# Residue replacements in an antibody Fv modelled against a Streptomyces IS3 family transposase

Target, an IS3 family transposase or possibly one domain of it: MNRFQFVADHARRFGVKRLRQVLGIARSSFYYWCRTAPLRAARQAADAQLAAKIREVHRDSDGTYGVPRITAELCGNGQQVNHKRVARLMRSIGLAGLRLRKRHRTTSRTRLR

Starting Fv: VH: EVQLQQSGPELVKPGASVKMSCKASGYTFTNHLMHWVKQKPGQGLEWIGYINPKNGKTKYNEKFKGKATLTSDKSSSTAYMELSSLTSEDSAVYYCARAPSLGYWGQGTLVTVSA VL: DIVMTQSPATLSVTPGDRVSLSCRASQSVDLYLHWYRQKSHESPRLLIKYATELESGIPSRFSGSGSGSDFTLSINSVEPEDVGVYYCQNDYTKTLTFGSGTKLEIK

In silico complex, binder last:
């Protein structure tokens, strides 16, 4: 939770001005943050929807699809998304494709007993 | 366009087996799981299981383990379900449906088990 | 297993009515909740996916809301062609489950 959200969450009890001063937040910065809250909420909802689709495509591939294949699948179904956004969302929900997951011999390939 | 064409109705006796098909077209068959769903007359939908056509892996609803066997044939883009040891409780319409979010369904295969 | 509970079991309406169908999960299914309509003698048809997303080709009078464990399908002006049974379905886990259905009929 960031400093702006903390002020908004506790403003009723402690007052916006007091919290802003304690946390070092300019009035204009806090006002701008409050004014843009609907846009941030809409972005968060869109990201949640896309992450759900990514998780389902990944699960259906038995975890083998990485960013390029998931992006291709989503775009083939009419989703407007680029690979950078897919990569970011996959990282945020802890998913990776087969090529990125640990391989049995990757770290030991250069050394035999 | 995506299409799932299922085999025709079956009238079978108790104790027999039946194998039905679901032929897929309009997409890359191996890229999507194929689910199977049972619906007894006048009743709701019951998930049977899925097959991954890419590697043949299956997952079954516990209720259908030993009853249903899912297979597929990549070369014909066809998924199959075999039901064994049929009883009157197996009389139903059986659907295939493509993942994710089951946006595409076959027309259903009616199985009637009658003495 | 996640139990999906739908209510009411039957809903009798007049064309033009606004209706809401309830689906509750026994535990959170996040956004992994889908709605289907099945007309008599037809295959189920996907209406809403991921709780709120209208499937392509579905009329805008249909909408979905909710997340977690409490979901609603709304029809803002029922038409005669909307007669059928409505199912919710979760795929939050590898095991899919359907609700028992809500039958929508015209008075």
């Amino acid at each position: 939770m960031n400093r702006f959200q903390f002020v908004a969450d506790h403003a009723r009890r402690f007052g916006v001005k007091r919290l802003r001063q304690v946390l070092g937040i300019a009035r204009s910065s806090f006002y701008y943050w409050c004014r843009t809250a609907p846009l941030r909420a809409a972005r968060q909802a869109a990201d949640a929807q896309l992450a759900a689709k990514i998780r389902e495509v990944h699960r259906d591939s038995d975890g083998t699809y990485g960013v390029p294949r998931i992006t291709a699948e989503l775009c083939g179904n009419g989703q407007q998304v680029n690979h950078k956004r897919v990569a970011r969302l996959m990282r945020s929900i802890g998913l990776a494709g087969l090529r990125l997951r640990k391989r049995h011999r990757t770290t030991s390939r250069t050394r035999l007993r | 366009e995506v299409q799932l064409q299922q085999s025709g109705p079956e009238l079978v006796k108790p104790g027999a087996s039946v194998k039905m098909s679901c032929k897929a077209s309009g997409y890359t068959f191996t890229n999507h799981l194929m689910h199977w769903v049972k619906q007894k007359p006048g009743q709701g939908l019951e998930w049977i299981g899925y097959i991954n056509p890419k590697n043949g892996k299956t997952k079954y609803n516990e209720k259908f383990k030993g009853k249903a066997t899912l297979t597929s044939d990549k070369s014909s883009s066809t998924a199959y379900m075999e039901l064994s040891s049929l009883t009157s409780e197996d009389s139903a319409v059986y659907y295939c449906a493509r993942a994710p979010s089951l946006g595409y369904w076959g027309q259903g295969t009616l199985v009637t088990v009658s003495a | 297993d996640i139990v999906m509970t739908q209510s009411p079991a039957t809903l009798s309406v007049t064309p033009g009515d606004r209706v809401s169908l309830s689906c509750r999960a026994s535990q959170s299914v996040d956004l992994y909740l889908h709605w289907y309509r099945q007309k008599s003698h037809e295959s189920p048809r996907l209406l809403i996916k991921y709780a709120t997303e209208l499937e392509s080709g579905i009329p805008s009078r249909f909408s979905g809301s909710g997340s977690g464990s409490d979901f609603t399908l709304s029809i803002n002006s029922v038409e005669p062609e909307d007669v059928g049974v409505y199912y919710c379905q979760n795929d939050y886990t590898k095991t899919l489950t359907f609700g028992s259905g809500t039958k929508l009929e015209i008075k």

The site comprised helical target residues from Ala48 to Asp60, along with Arg69, Glu73 and the loop residues Asp62, Thr64 and Tyr65. Numbering is sequential along each chain; antibody residues are marked heavy or light, and all others belong to the target. Nothing was measured: the structures were computed, and every binding outcome was inferred from them. Each variant was compared with the baseline, the best design up to that point.

## Heavy Leu33 to lysine

Lysine in place of heavy Leu33 was predicted to be deleterious. This CDR-H1 leucine had rested against Asp60. Although a positive charge might suit that acidic neighbor, the variant could not be placed reliably, and the baseline stood.

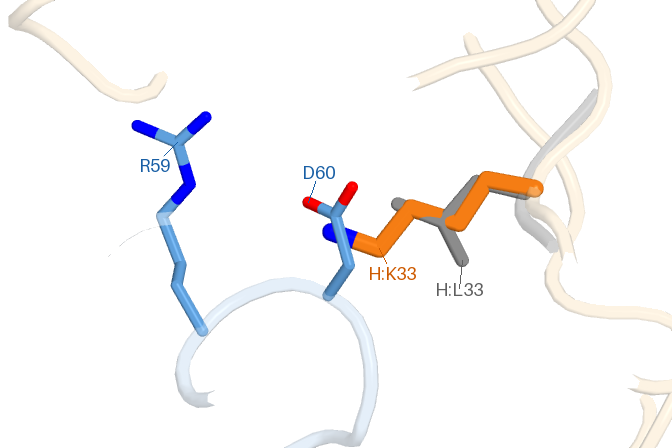
Lysine in place of heavy Leu33, overlaid on the earlier pose near Arg59 and Asp60, with the old side chain gray, the new one orange and target residues blue. The close-ups each come from a single predicted structure, whose polar contacts are dashed; the discussion ignores those that don't recur across predictions.

## Heavy Leu33 to phenylalanine

Phenylalanine in place of heavy Leu33 was expected to reduce affinity greatly and was discarded. No dependable binding arrangement emerged, perhaps because a rigid ring fitted poorly beside Asp60.

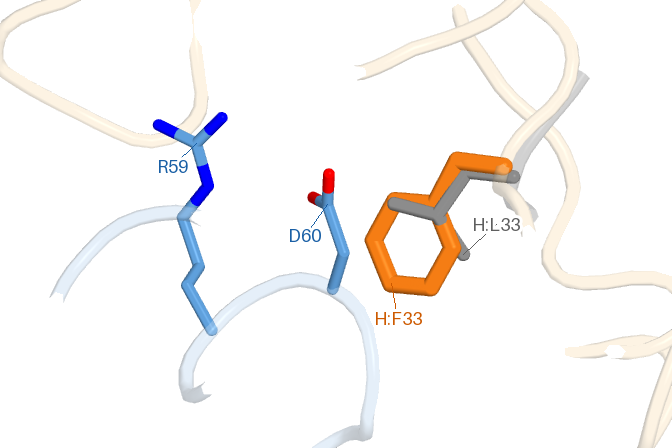
Phenylalanine in place of heavy Leu33, with Arg59 and Asp60.

## Light Asp91 to threonine

Threonine in place of light Asp91 was computed to be highly unfavorable. The CDR-L3 aspartate lay near the like-charged Glu56 and hydrogen-bonded to Arg59 through its backbone. Removing the charge might have eased repulsion, yet the pose became uncertain. The contacts did not explain this, and aspartate stayed.

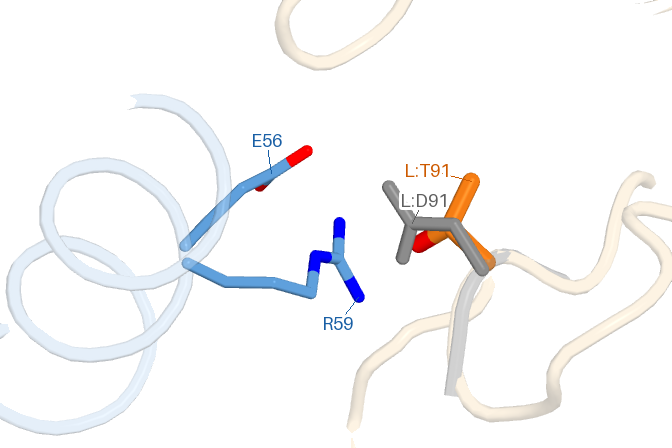
Threonine in place of light Asp91, overlaid on the earlier pose near Glu56 and Arg59.

## Heavy Asn31 to serine

Serine in place of heavy Asn31 was predicted to be neutral and was not adopted. The shorter CDR-H1 side chain lost the hydrogen bond to Tyr65, while light Lys94 gained a salt bridge with Asp62. Either the lost bond mattered little or the gain offset it.

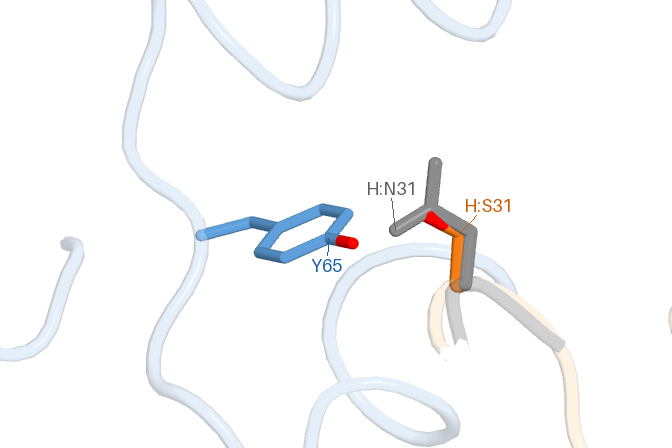
Serine in place of heavy Asn31, with Tyr65.

## Light Tyr50 to isoleucine and light Lys94 to aspartate

With isoleucine in place of light Tyr50 and aspartate in place of light Lys94, the modelled interaction got much weaker. The CDR-L2 tyrosine had covered Ala52, Lys53 and Glu56, hydrogen-bonding to Glu56 and, through its backbone, to Gln49. The CDR-L3 lysine had lacked a consistent partner. The pair gave no trustworthy pose and was dropped, with neither replacement separately accountable.

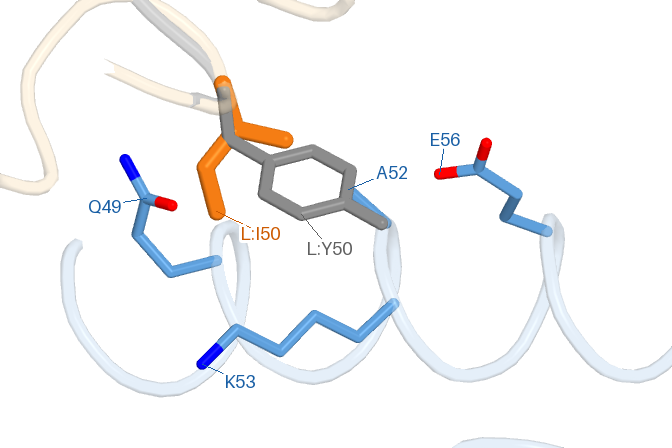
Isoleucine in place of light Tyr50, overlaid on the earlier pose near Gln49, Ala52, Lys53 and Glu56.

## Heavy His32 to tyrosine and light Asp91 to asparagine

Tyrosine in place of heavy His32, with asparagine in place of light Asp91, was computed to be unfavorable and was rejected. The CDR-H1 histidine had hydrogen-bonded to Glu73, which a longer ring might not allow, and asparagine preserved the aspartate's shape without its charge. An uncertain placement left their effects unresolved.

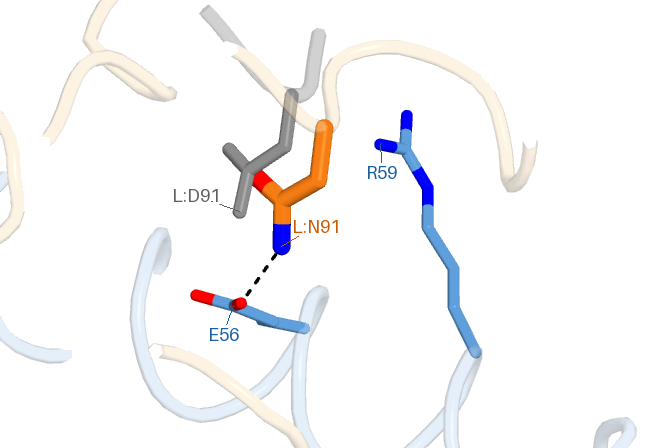
Asparagine in place of light Asp91, with Glu56 and Arg59.

## Heavy Asn31 to tyrosine and light Asp91 to threonine

Tyrosine in place of heavy Asn31, with threonine in place of light Asp91, was expected to reduce affinity. Their former bonds to Tyr65 and Arg59, respectively, could not be assessed in the poorly defined complex. The threonine, already unfavorable alone, may have been sufficient cause. Neither was kept.

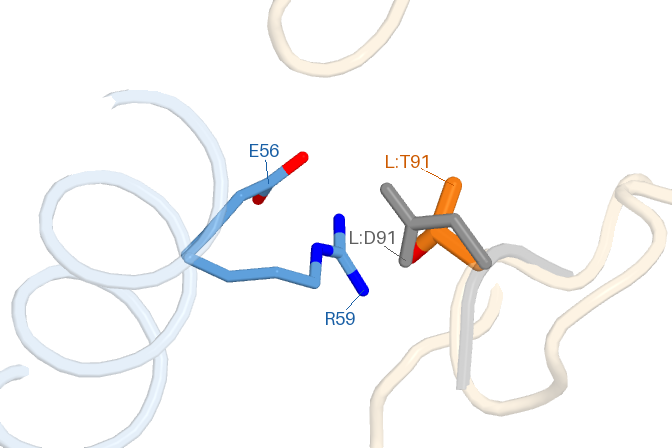
Threonine in place of light Asp91, superimposed on the earlier pose beside Glu56 and Arg59.

## Light Thr52 to valine

Valine in place of light Thr52 was predicted to be deleterious and was set aside. Valine has a similar shape but no hydroxyl, so loss of this CDR-L2 residue's hydrogen bond to Gln49 was a plausible cause, although the model was too uncertain to confirm it.

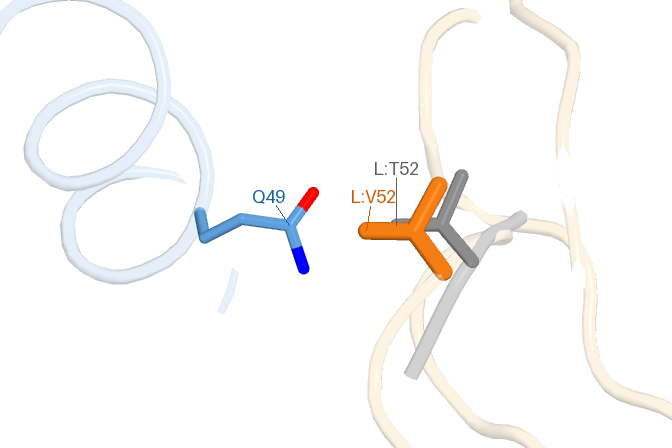
Valine in place of light Thr52, with Gln49.

## Light Tyr32 to histidine and light Lys94 to aspartate

Histidine in place of light Tyr32, with aspartate in place of light Lys94, was expected to enhance affinity, and this variant became the baseline. The smaller CDR-L1 ring still lay against Ala52 and Arg55 but lost the hydrogen bond to Arg55. The aspartate only grazed Arg59, and heavy Lys57 gained a salt bridge with Asp62. A negative charge may have suited the nearby arginine, but the credit could not be divided.

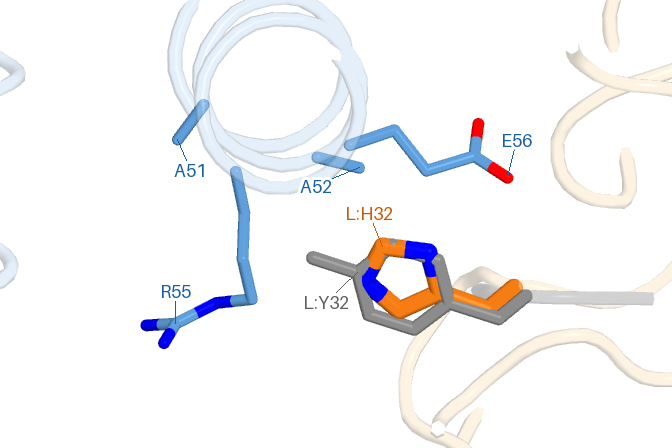
Histidine in place of light Tyr32, with Ala51, Ala52, Arg55 and Glu56.

## Light Glu53 to leucine and light Tyr92 to histidine

Leucine in place of light Glu53, with histidine in place of light Tyr92, was computed to be strongly unfavorable and was discarded. Leucine could not reproduce the CDR-L2 glutamate's salt bridge with Lys53, while the CDR-L3 tyrosine had bound Arg59 through its backbone. The lost charge was a likely contributor, though no reliable pose was available.

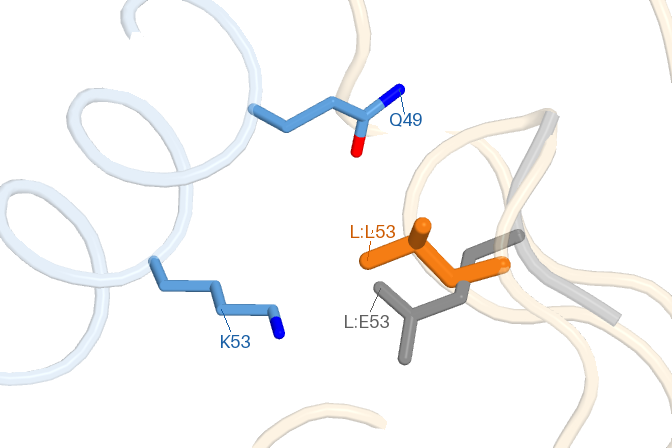
Leucine in place of light Glu53, with Gln49 and Lys53.

## Light Leu31 to isoleucine and light Asp94 to tyrosine

The modelled interaction got far weaker with isoleucine in place of light Leu31 and tyrosine in place of light Asp94. The CDR-L1 leucine had leaned on Ala48 and Gln49, and the aspartate had brushed Arg59. Altered branching or added bulk could have interfered, but the placement was too doubtful to tell. The baseline stood.

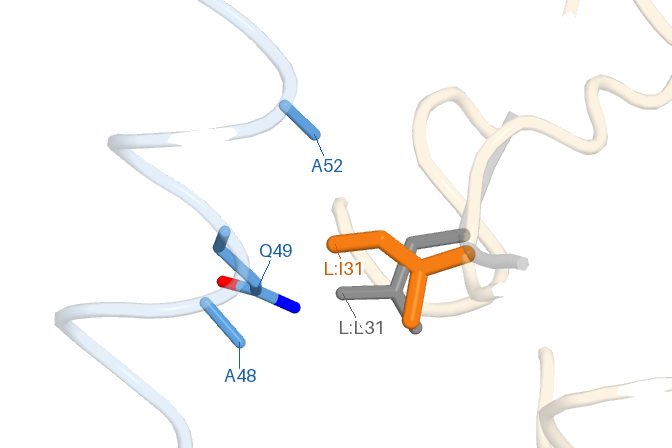
Isoleucine in place of light Leu31, with Ala48, Gln49 and Ala52.

## Light Tyr50 to isoleucine

Isoleucine in place of light Tyr50 was predicted to be beneficial and was carried forward. It gave up the hydrogen bond to Glu56, kept the backbone bond to Gln49, and packed against Gln49 as well as Ala52, Lys53 and Glu56. Heavy His32 and the heavy Leu33 backbone gained hydrogen bonds to Asp60, while heavy Lys54 lost its bond to Tyr65.

This variant differed from the unfavorable isoleucine–aspartate pair only by light His32. The compact isoleucine therefore seemed to suit the helix when that histidine was also present.

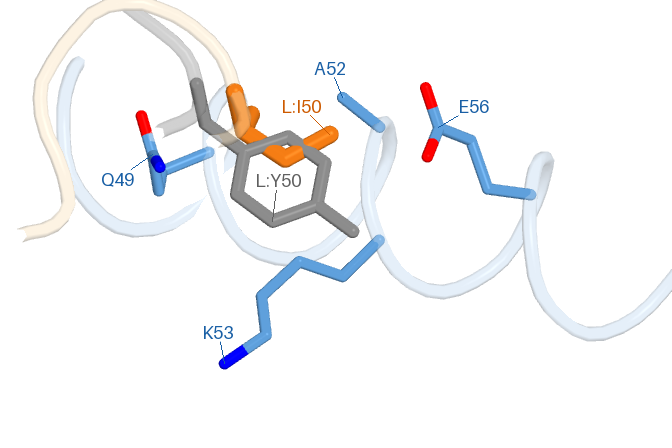
Isoleucine in place of light Tyr50, with Gln49, Ala52, Lys53 and Glu56.

## Light Glu53 to glutamine and light Thr93 to lysine

Glutamine in place of light Glu53, with lysine in place of light Thr93, was expected to reduce affinity and was not retained. Glutamine exchanged the Lys53 salt bridge for hydrogen bonds to Gln49 and Lys53. The CDR-L3 lysine preserved the backbone bond to Arg59 but brought a like charge near it, and heavy Asn55 lost its bond to Asp62. Either charge change could have been responsible.

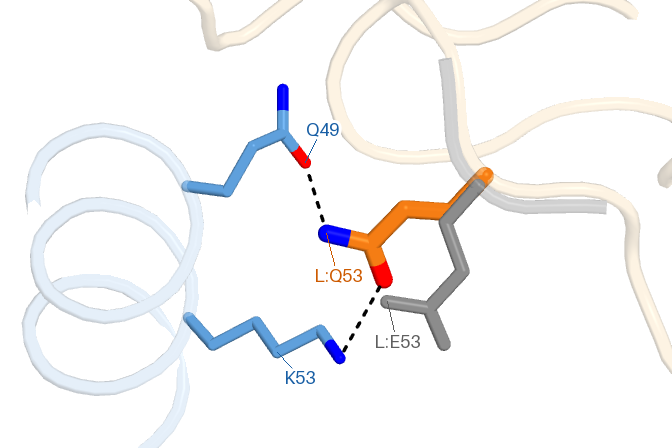
Glutamine in place of light Glu53, with Gln49 and Lys53.

## Heavy Ser101 to histidine

Histidine in place of heavy Ser101 was computed to be unfavorable, so serine remained. Both hydrogen-bonded to Glu56 from CDR-H3, but heavy His32 and heavy Leu33 lost their bonds to Asp60. The larger ring may have shifted the interface, at a cost not repaid by a light Asp91–Arg59 salt bridge and a restored heavy Lys54–Tyr65 bond.

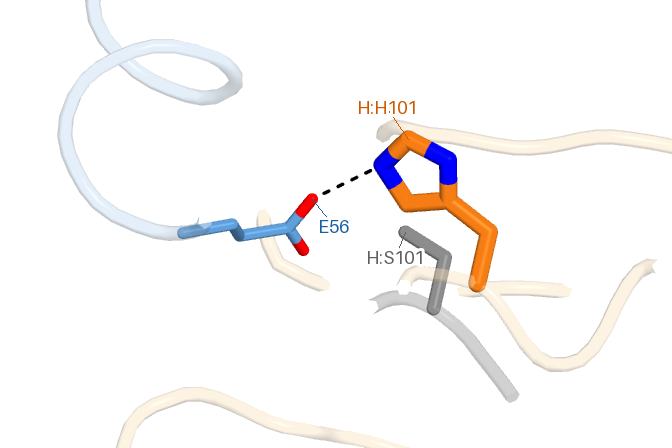
Histidine in place of heavy Ser101, with Glu56.

## Light Asp94 to histidine

With histidine in place of light Asp94, the modelled interaction was essentially unchanged, and aspartate was kept. The ring made fuller contact with Arg59, possibly balanced by lost hydrogen bonds from heavy Asn55 to Asp62 and from the light Thr93 backbone to Arg59.

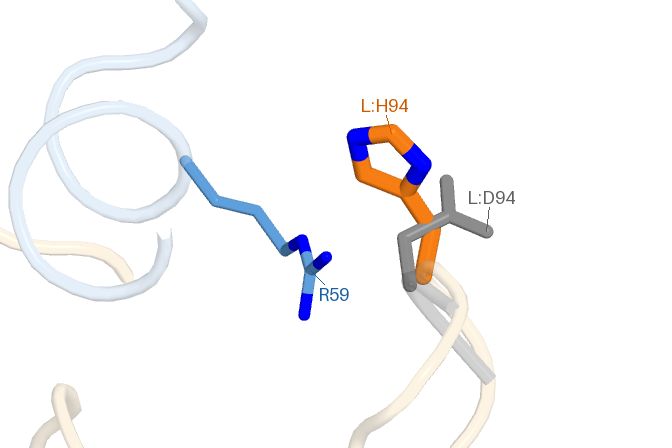
Histidine in place of light Asp94, with Arg59.

## Heavy Asn31 to proline and light Thr52 to leucine

Proline in place of heavy Asn31, with leucine in place of light Thr52, was predicted to be deleterious and was rejected. Proline settled against Ser61 and Tyr65, where asparagine had made only glancing contacts. Leucine touched Gln49 without hydrogen-bonding, and light Ile50 lost its contacts with that residue. Together with the valine result, this suggested that Gln49 needed a polar partner, although proline may have contributed.

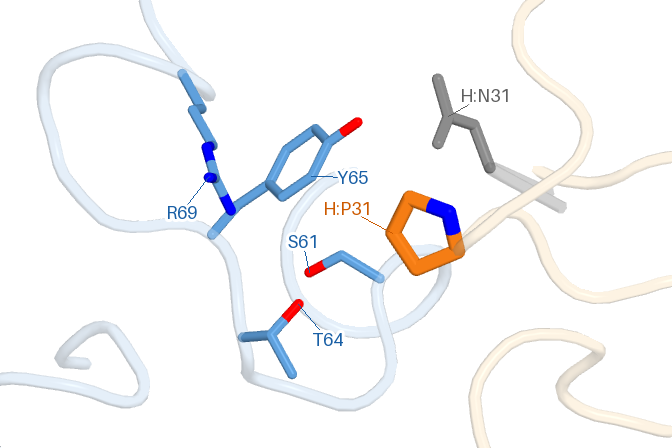
Proline in place of heavy Asn31, with Ser61, Thr64, Tyr65 and Arg69.

## Heavy Leu33 to lysine, revisited

Lysine in place of heavy Leu33 was now expected to enhance affinity and was adopted. It preserved the packing and backbone bond with Asp60, adding a salt bridge with Asp62 and a hydrogen bond to the Arg59 backbone. Heavy Asn55 lost its bond to Asp62. Since the same replacement had been unfavorable initially, the light-chain changes had presumably positioned this loop so that the long, charged side chain could reach its partners.

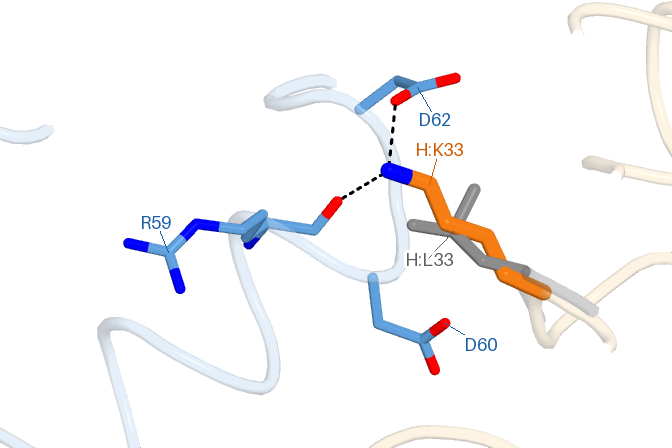
Lysine in place of heavy Leu33, with Arg59, Asp60 and Asp62.

## Final design and preferences of the target

Best design overall: VH: EVQLQQSGPELVKPGASVKMSCKASGYTFTNHKMHWVKQKPGQGLEWIGYINPKNGKTKYNEKFKGKATLTSDKSSSTAYMELSSLTSEDSAVYYCARAPSLGYWGQGTLVTVSA VL: DIVMTQSPATLSVTPGDRVSLSCRASQSVDLHLHWYRQKSHESPRLLIKIATELESGIPSRFSGSGSGSDFTLSINSVEPEDVGVYYCQNDYTDTLTFGSGTKLEIK

It carried heavy Lys33 and light His32, Ile50 and Asp94. Its modelled interaction was much stronger than the starting one, with moderate confidence in the interface.

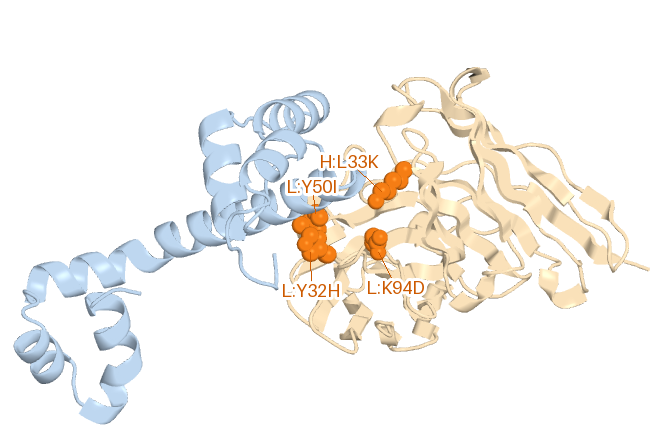
The final complex, with the target pale blue, the binder pale orange and side chains differing from the start as orange spheres.

Along the helix, the predictions favored compact packing around Ala52 from light Leu31, His32 and Ile50, a hydroxyl at light position 52 for Gln49, and an acid at light position 53 for Lys53. Glu56 took hydrogen bonds from light His32, light His34 and the small heavy Ser101. Arg59 was held by the backbone of light residues 91 to 93, with aspartate preferred at 91 despite nearby Glu56.

The acidic Asp60, Asp62 and Glu73 were matched by donors and positive charges from heavy His32, Lys33, Asn52 and Lys57. Heavy position 31 tolerated serine, and light position 94 tolerated histidine.

The predictions argued against bulky rings at heavy positions 33 and 101, hydrophobic residues at light position 52, and variants lacking the acid at light position 53 or 91. Light Ile50 was favorable only alongside light His32, and heavy Lys33 only after the light-chain changes, so neither should be assumed to help in another background.